Client: The target is a bacterial Sporulation initiation factor Spo0A C-terminal domain-containing protein.

Target sequence: MKMEKILKKVARANGVTVKEVETEIQAAINEAWNNPPDDAAAVYQRKVPCMGEIPTPDEFIRFMANEIRINNQI

Starting nanobody: QVQLQESGGGLVQPGGSLRLSCAASGRTSVVLLMGWFRQAPGKGREFVASISIINDGTDYTDSVKGRFTISRDNAKNTMYLQMNNLKPEDTATYYCARASPAALPFTEANVAHWGQGTQVTVSS

Consultant: All structures and binding outcomes here are computed predictions, and none has been measured.

Client: Numbering sequentially along each chain, what happens with binder Thr28 to Asn and Val30 to Ser in CDR1, plus Ile53 to Trp and Ile54 to Tyr in CDR2?

Consultant: Predicted binding is far weaker. Originally, Val30 rests against target Val21, Glu24 and Ile25, Ile53 against target Val10 and Ala13, and Ile54 against target Ile61, Met64 and Ala65. The variant has no reliable placement. A polar serine and two bulky rings may suit these mostly nonpolar patches poorly, but their effects cannot be separated.

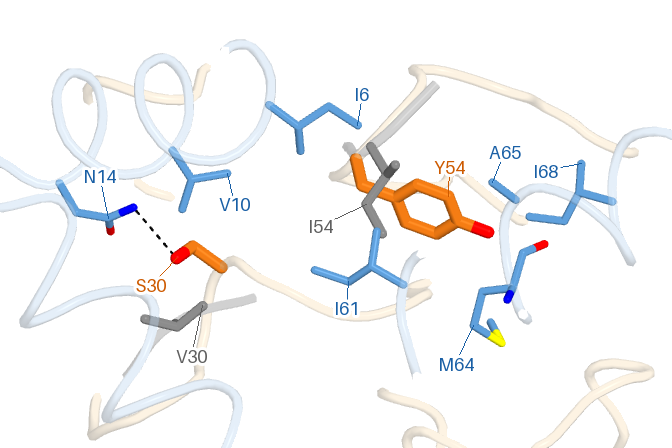
Ile54 to Tyr and Val30 to Ser, with old side chains gray, new ones orange, and target residues including Val10, Ile61 and Met64 blue. Here and below, any dashes link polar atoms that lie close in one sampled model; the description keeps to bonds found in a majority of the models.

Client: What about Pro105 to Leu in CDR3?

Consultant: It is a predicted gain and enters the working design. Proline touches target Ala40 and Tyr44, while leucine keeps only Tyr44. However, binder Leu104 now reaches target Gln45 and Val48, and binder Ala109 meets target Asp38, although binder Ala102 leaves target Phe60. Removing proline's backbone constraint may let the loop settle better.

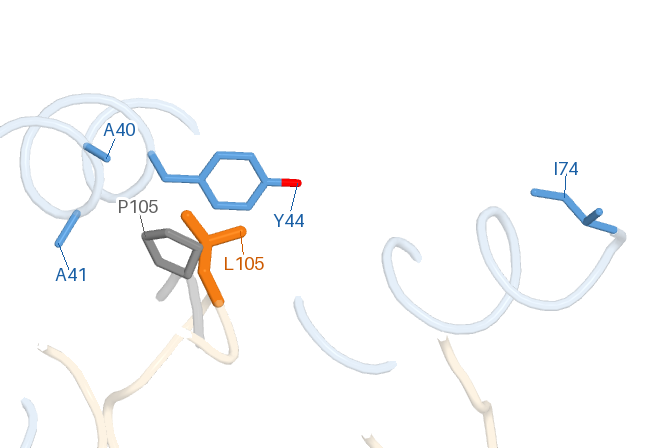
Pro105 to Leu beside target Ala40, Ala41, Tyr44 and Ile74.

Client: And Ser29 to Asp, Ile53 to Gly, Asn55 to Ile and Ala109 to Gly, across all three loops?

Consultant: That variant ranks far worse and cannot be placed with confidence. The glycines remove side chains that lie against target Val10, Ala13 and Asp38, and the aspartate puts negative charge near target Glu24. Either might contribute, as might replacing Asn55 beside target Ile68.

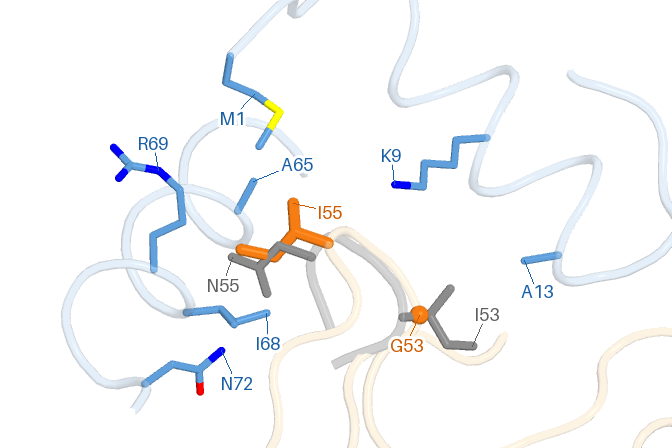
Asn55 to Ile and Ile53 to Gly, with target Lys9, Ala13 and Ile68.

Client: How does Asp56 to Gly in CDR2 fare?

Consultant: It is predicted to be harmful. Aspartate forms a salt bridge with target Lys9, whereas glycine makes no lasting contact. The backbone hydrogen bond from binder Ile53 to that lysine also disappears, suggesting that the charge pair helps position the loop.

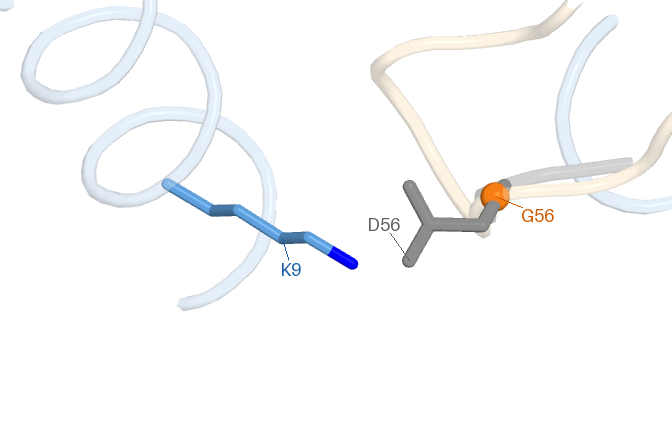
Asp56 to Gly next to target Lys9.

Client: What of Ile53 to Leu, Ile54 to Val and Gly57 to Ser in CDR2, with Ala109 to Ser in CDR3?

Consultant: Predicted binding is stronger, and all four join the working design. Leu53 only grazes the target, but Val54 adds target Ile61 to Met64 and Ala65, and Ser57 meets target Arg69. Ser109 hydrogen-bonds to target Asp38, where alanine only packs. Binder Asn55 and Arg72 also gain hydrogen bonds to the target backbone, at Met64 and Ala13 respectively. The credit belongs to the set as a whole.

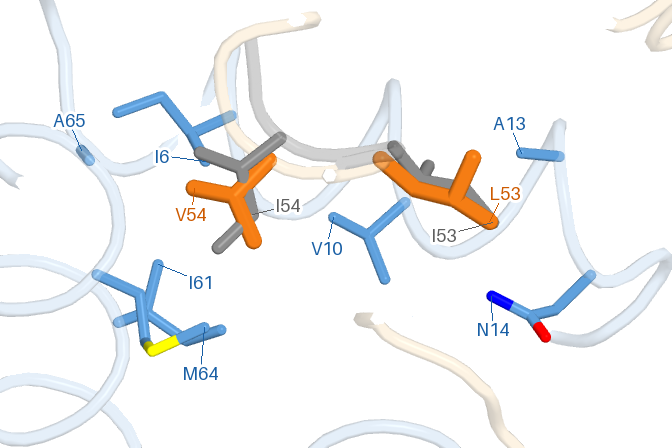
Ile54 to Val and Ile53 to Leu among target Val10, Ala13, Ile61, Met64 and Ala65.

Client: What does Leu33 to Gly in CDR1 do?

Consultant: It gives a predicted loss. Leucine lies against target Met64 and Arg69, while glycine merely brushes target Ile74. The likely cost is the nonpolar cover that leucine gives those two long side chains.

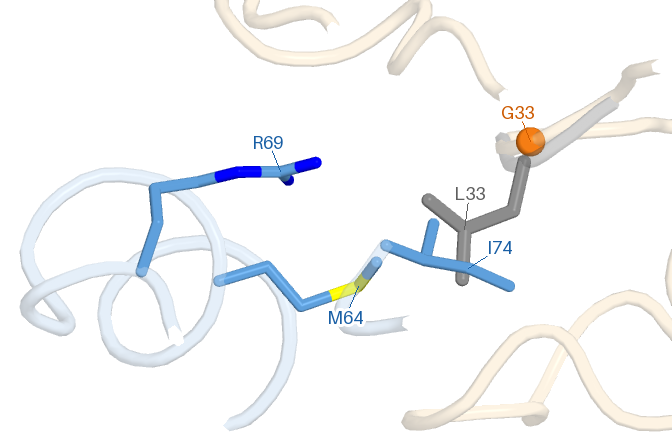
Leu33 to Gly with target Met64, Arg69 and Ile74.

Client: And Thr58 to Ile in CDR2?

Consultant: It is predicted to be harmless, ranking about the same, and is not kept. Threonine hardly reaches target Arg69, and isoleucine finds no stable partner. Binder Ser57 loses its contact with that arginine at little apparent cost.

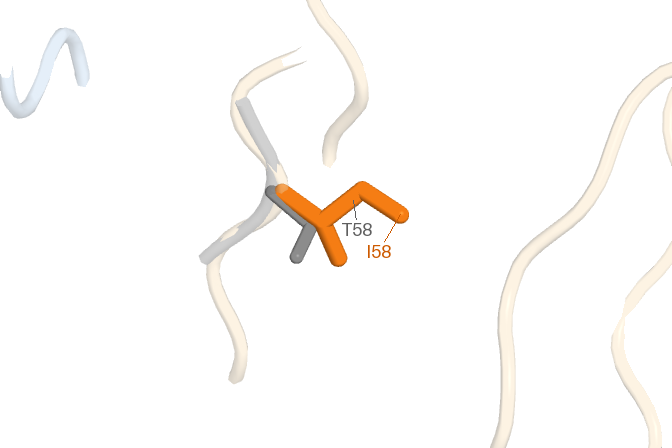
Thr58 to Ile, with no target residue close enough to draw.

Client: How about Ser57 to Glu and Asp59 to Gln in CDR2, with Ala102 to Thr and Ser109 to Asp in CDR3?

Consultant: Together they bring a large predicted loss. Thr102 keeps target Ala28 and Ile29 and adds Phe60, but Glu57 and Gln59 loosen the packing around target Arg69 and Ile70. Asp109 loses serine's hydrogen bond to target Asp38, perhaps because the two acids repel. No one mutation can be singled out.

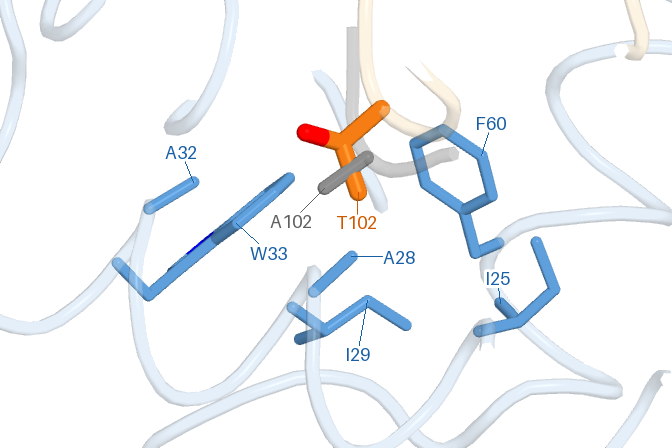
Ala102 to Thr near target Ala28, Ile29 and Phe60.

Client: What happens with Val30 to Arg in CDR1?

Consultant: It ranks far worse. Valine fits against target Val21 and Glu24, with a backbone hydrogen bond to the latter. Arginine might seem a natural partner for glutamate, but the variant has no dependable bound arrangement. The site probably prefers a compact nonpolar side chain.

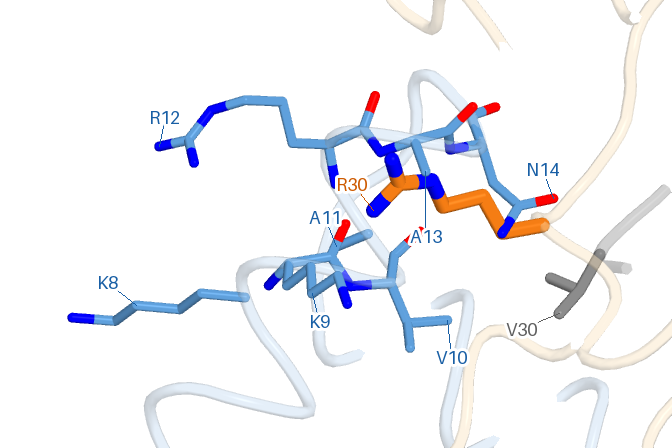
Val30 to Arg, laid onto the earlier design's pose, with target residues Lys8 through Asn14.

Client: And Leu33 to Ser in CDR1?

Consultant: Predicted binding is much weaker. Serine gives up leucine's packing against target Met64 and Arg69. Binder Asn55 also loses its hydrogen bonds to the target backbone at Met64 and Ala65, and binder Ser57 leaves target Arg69. Taken with the glycine variant, this suggests that leucine's nonpolar bulk matters here.

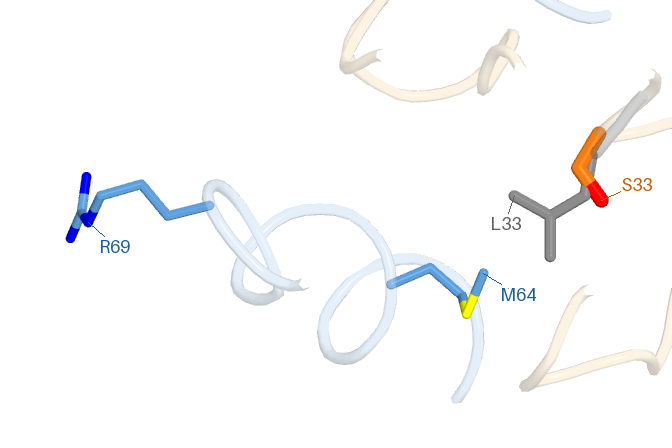
Leu33 to Ser beside target Met64 and Arg69.

Client: What about Val31 to Ile, Leu33 to Ile, Val54 to Ile and Ser109 to Glu?

Consultant: The combination is predicted to be very harmful. Ile31 keeps its backbone hydrogen bond to target Asn14, and Ile54 keeps valine's partners. Ile33 holds target Met64 but loses Arg69, while Glu109 forfeits the hydrogen bond to target Asp38. Charge repulsion is again plausible, though the other mutations may share the blame.

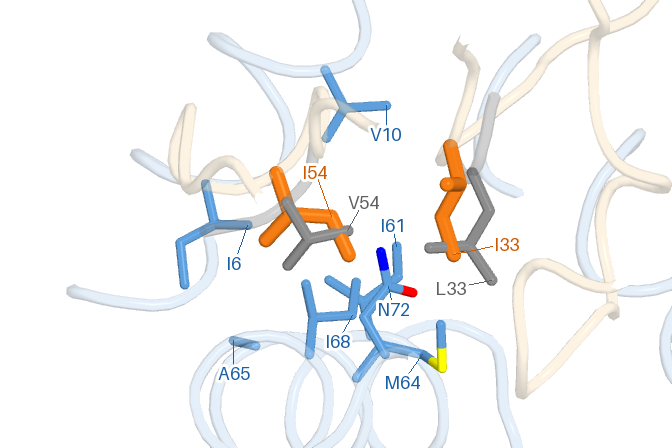
Val54 to Ile and Leu33 to Ile near target Ile61, Met64 and Ala65.

Client: How does Leu104 to Ile in CDR3 fare?

Consultant: It is predicted to be helpful and becomes part of the working design. Both isomers nestle against target Tyr44, Gln45, Phe60 and Phe63, a largely aromatic pocket suited to a hydrocarbon side chain. Isoleucine drops the contact with target Val48 and a backbone hydrogen bond to target Arg69, so the contacts do not explain the gain.

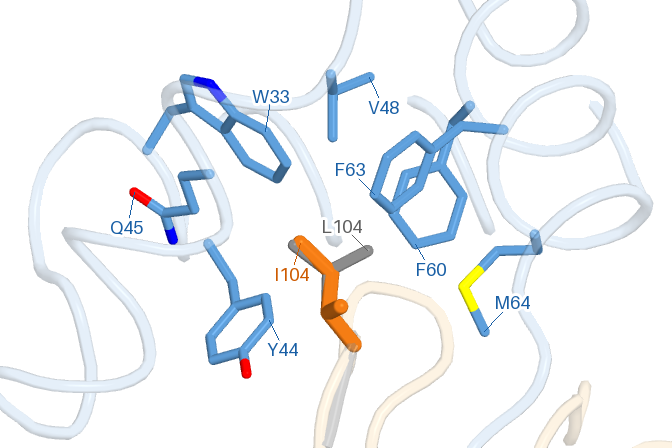
Leu104 to Ile among target Tyr44, Gln45, Val48, Phe60 and Phe63.

Client: And Phe106 to Tyr in the same loop?

Consultant: That ranks worse. Phenylalanine only skims target Asn72, whereas tyrosine makes a backbone hydrogen bond to it, and binder Ile104 gains target Met64. These added contacts leave the predicted loss unexplained.

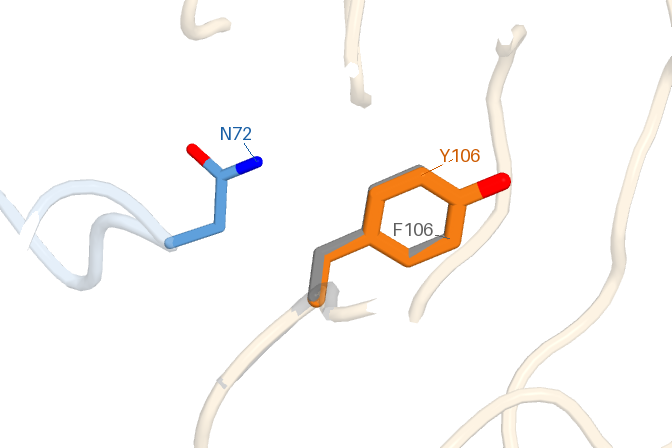
Phe106 to Tyr next to target Asn72.

Client: What does Asn110 to Gly in CDR3 do?

Consultant: Predicted binding is essentially unchanged, and the working design keeps asparagine. It makes only glancing contact with target Pro37, Asp38 and Ala41, so there is probably little to lose when glycine lets them go.

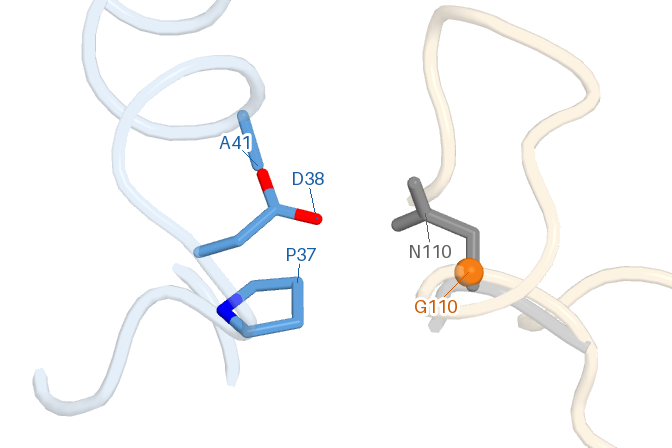
Asn110 to Gly with target Pro37, Asp38 and Ala41.

Client: What of Asp56 to Asn in CDR2, with Ile104 to Met, Phe106 to Thr and Thr107 to Trp in CDR3?

Consultant: The predicted loss is large, and no trustworthy pose emerges. Asparagine lacks the charge that pairs with target Lys9, and flexible methionine replaces a branched side chain in the aromatic pocket. Binder positions 106 and 107 have little target contact beforehand, though they could affect loop shape. The cause remains uncertain.

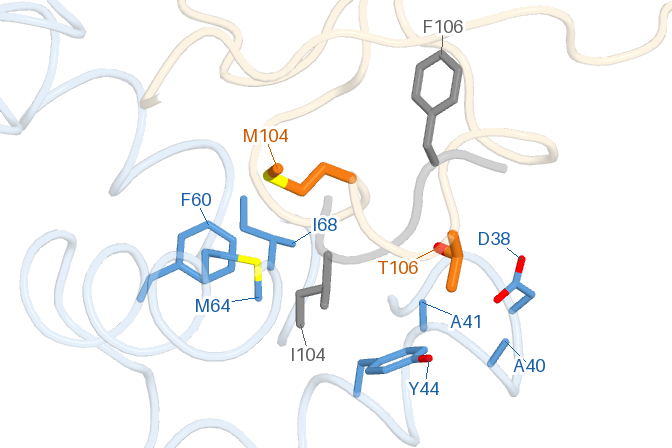
Ile104 to Met and Phe106 to Thr near target Asp38, Tyr44, Phe60 and Met64.

Client: How about Ser29 to Arg and Val31 to Tyr in CDR1, with Asn55 to His and Asp59 to Tyr in CDR2?

Consultant: This variant ranks far worse. Arg29 gains a salt bridge with target Glu24, and Tyr31 retains the backbone bond to target Asn14. But His55 lacks asparagine's hydrogen bonds to the target backbone at Met64, Ala65 and Glu67, and Tyr59 lacks aspartate's at target Asn71 and Asn72. Both rings lean on target Ile68, which may be poor compensation.

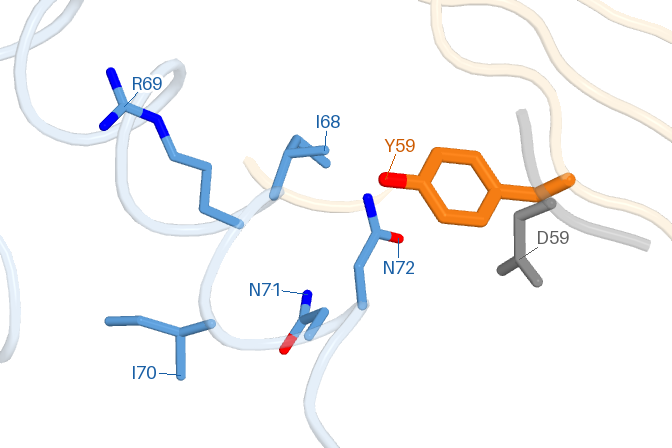
Asp59 to Tyr alongside target Ile68, Arg69, Ile70, Asn71 and Asn72.

Client: And Asn55 to Tyr alone?

Consultant: It is predicted to be strongly harmful. Tyrosine trades those hydrogen bonds at target Met64, Ala65 and Glu67 for packing against target Met1, Ile68 and Arg69. Binder Asp59 also loses its packing with target Arg69 and Ile70 and its bond to Asn71. A small amide seems to suit the backbone at this helix end much better than a ring does.

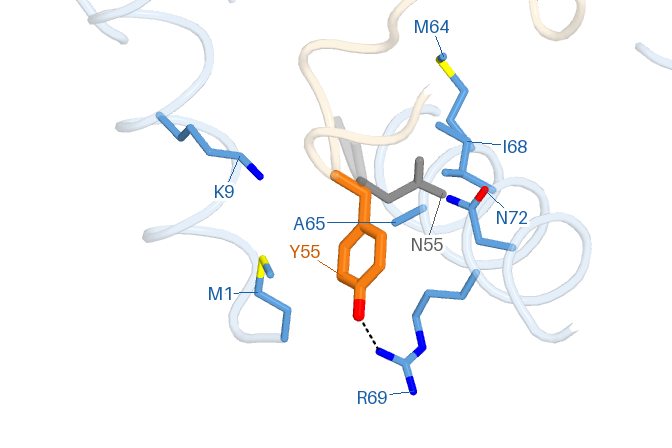
Asn55 to Tyr with target Met1, Met64, Ala65, Ile68 and Arg69.

Client: What happens with Val30 to His in CDR1?

Consultant: Predicted binding is far weaker. Histidine still touches target Val21 and Glu24 and adds Val16, but the backbone hydrogen bond to Glu24 is gone. Binder Val31 loses its bond to target Asn14, and binder Leu32 leaves target Ile25. The larger, more polar ring probably displaces the loop, consistent with the arginine result.

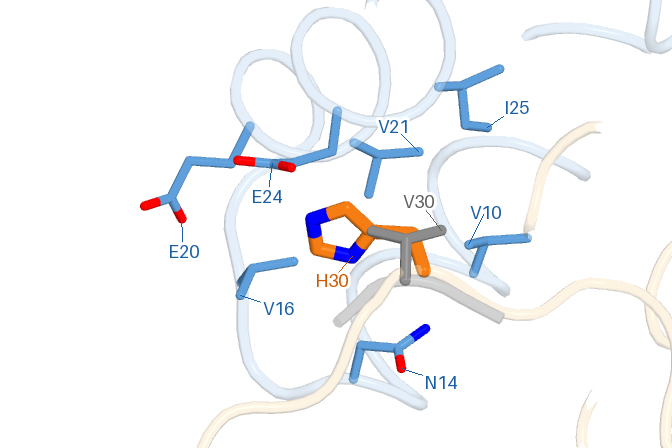
Val30 to His among target Asn14, Val16, Val21, Glu24 and Ile25.

Client: Which design ranks best overall?

Consultant: The working design carrying Ile53 to Leu, Ile54 to Val, Gly57 to Ser, Leu104 to Ile, Pro105 to Leu and Ala109 to Ser. It ranks far better than the start, and its interface is predicted with confidence.

Final sequence: QVQLQESGGGLVQPGGSLRLSCAASGRTSVVLLMGWFRQAPGKGREFVASISLVNDSTDYTDSVKGRFTISRDNAKNTMYLQMNNLKPEDTATYYCARASPAAILFTESNVAHWGQGTQVTVSS

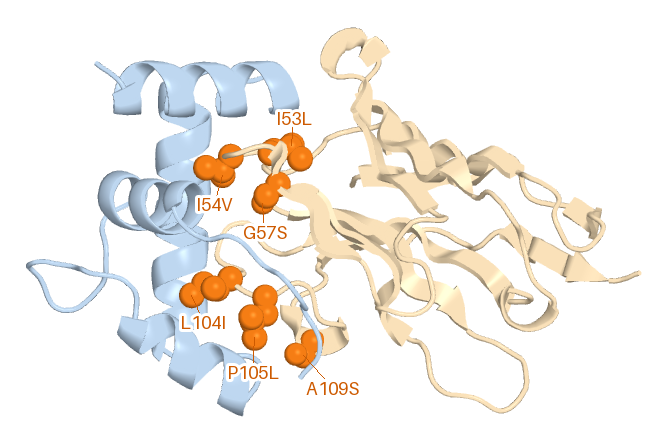
The whole final complex, with the target pale blue, the binder pale orange, and side chains that differ from the start as orange spheres.

Client: So what does this target want from a binder?

Consultant: The predictions favor aliphatic side chains against its helices. In CDR1, that means compact Val30 at target Val21 and Glu24, Leu32 at target Val10, Ile25 and Phe60, and Leu33 at target Met64. In CDR2, Val54 covers target Met64 and Ala65. In CDR3, they prefer Ile104 in the pocket of target Tyr44, Phe60 and Phe63, with Leu105 beside it.

Around that core they favor short polar side chains: binder Asp56 paired with target Lys9, and binder Asn55 bonded to the target backbone. Binder Asp59, at target Asn71 and Asn72, and binder Ser109, at target Asp38, fit this pattern, though their evidence comes only from combined mutations.

They disfavor large polar residues at binder position 30, tiny ones at 33, rings at 55, loss of the acid at 56, tyrosine at 106 and, less certainly, acids at 109. Extra contacts alone do not assure stronger predicted binding, especially when they displace hydrogen bonds to the target backbone.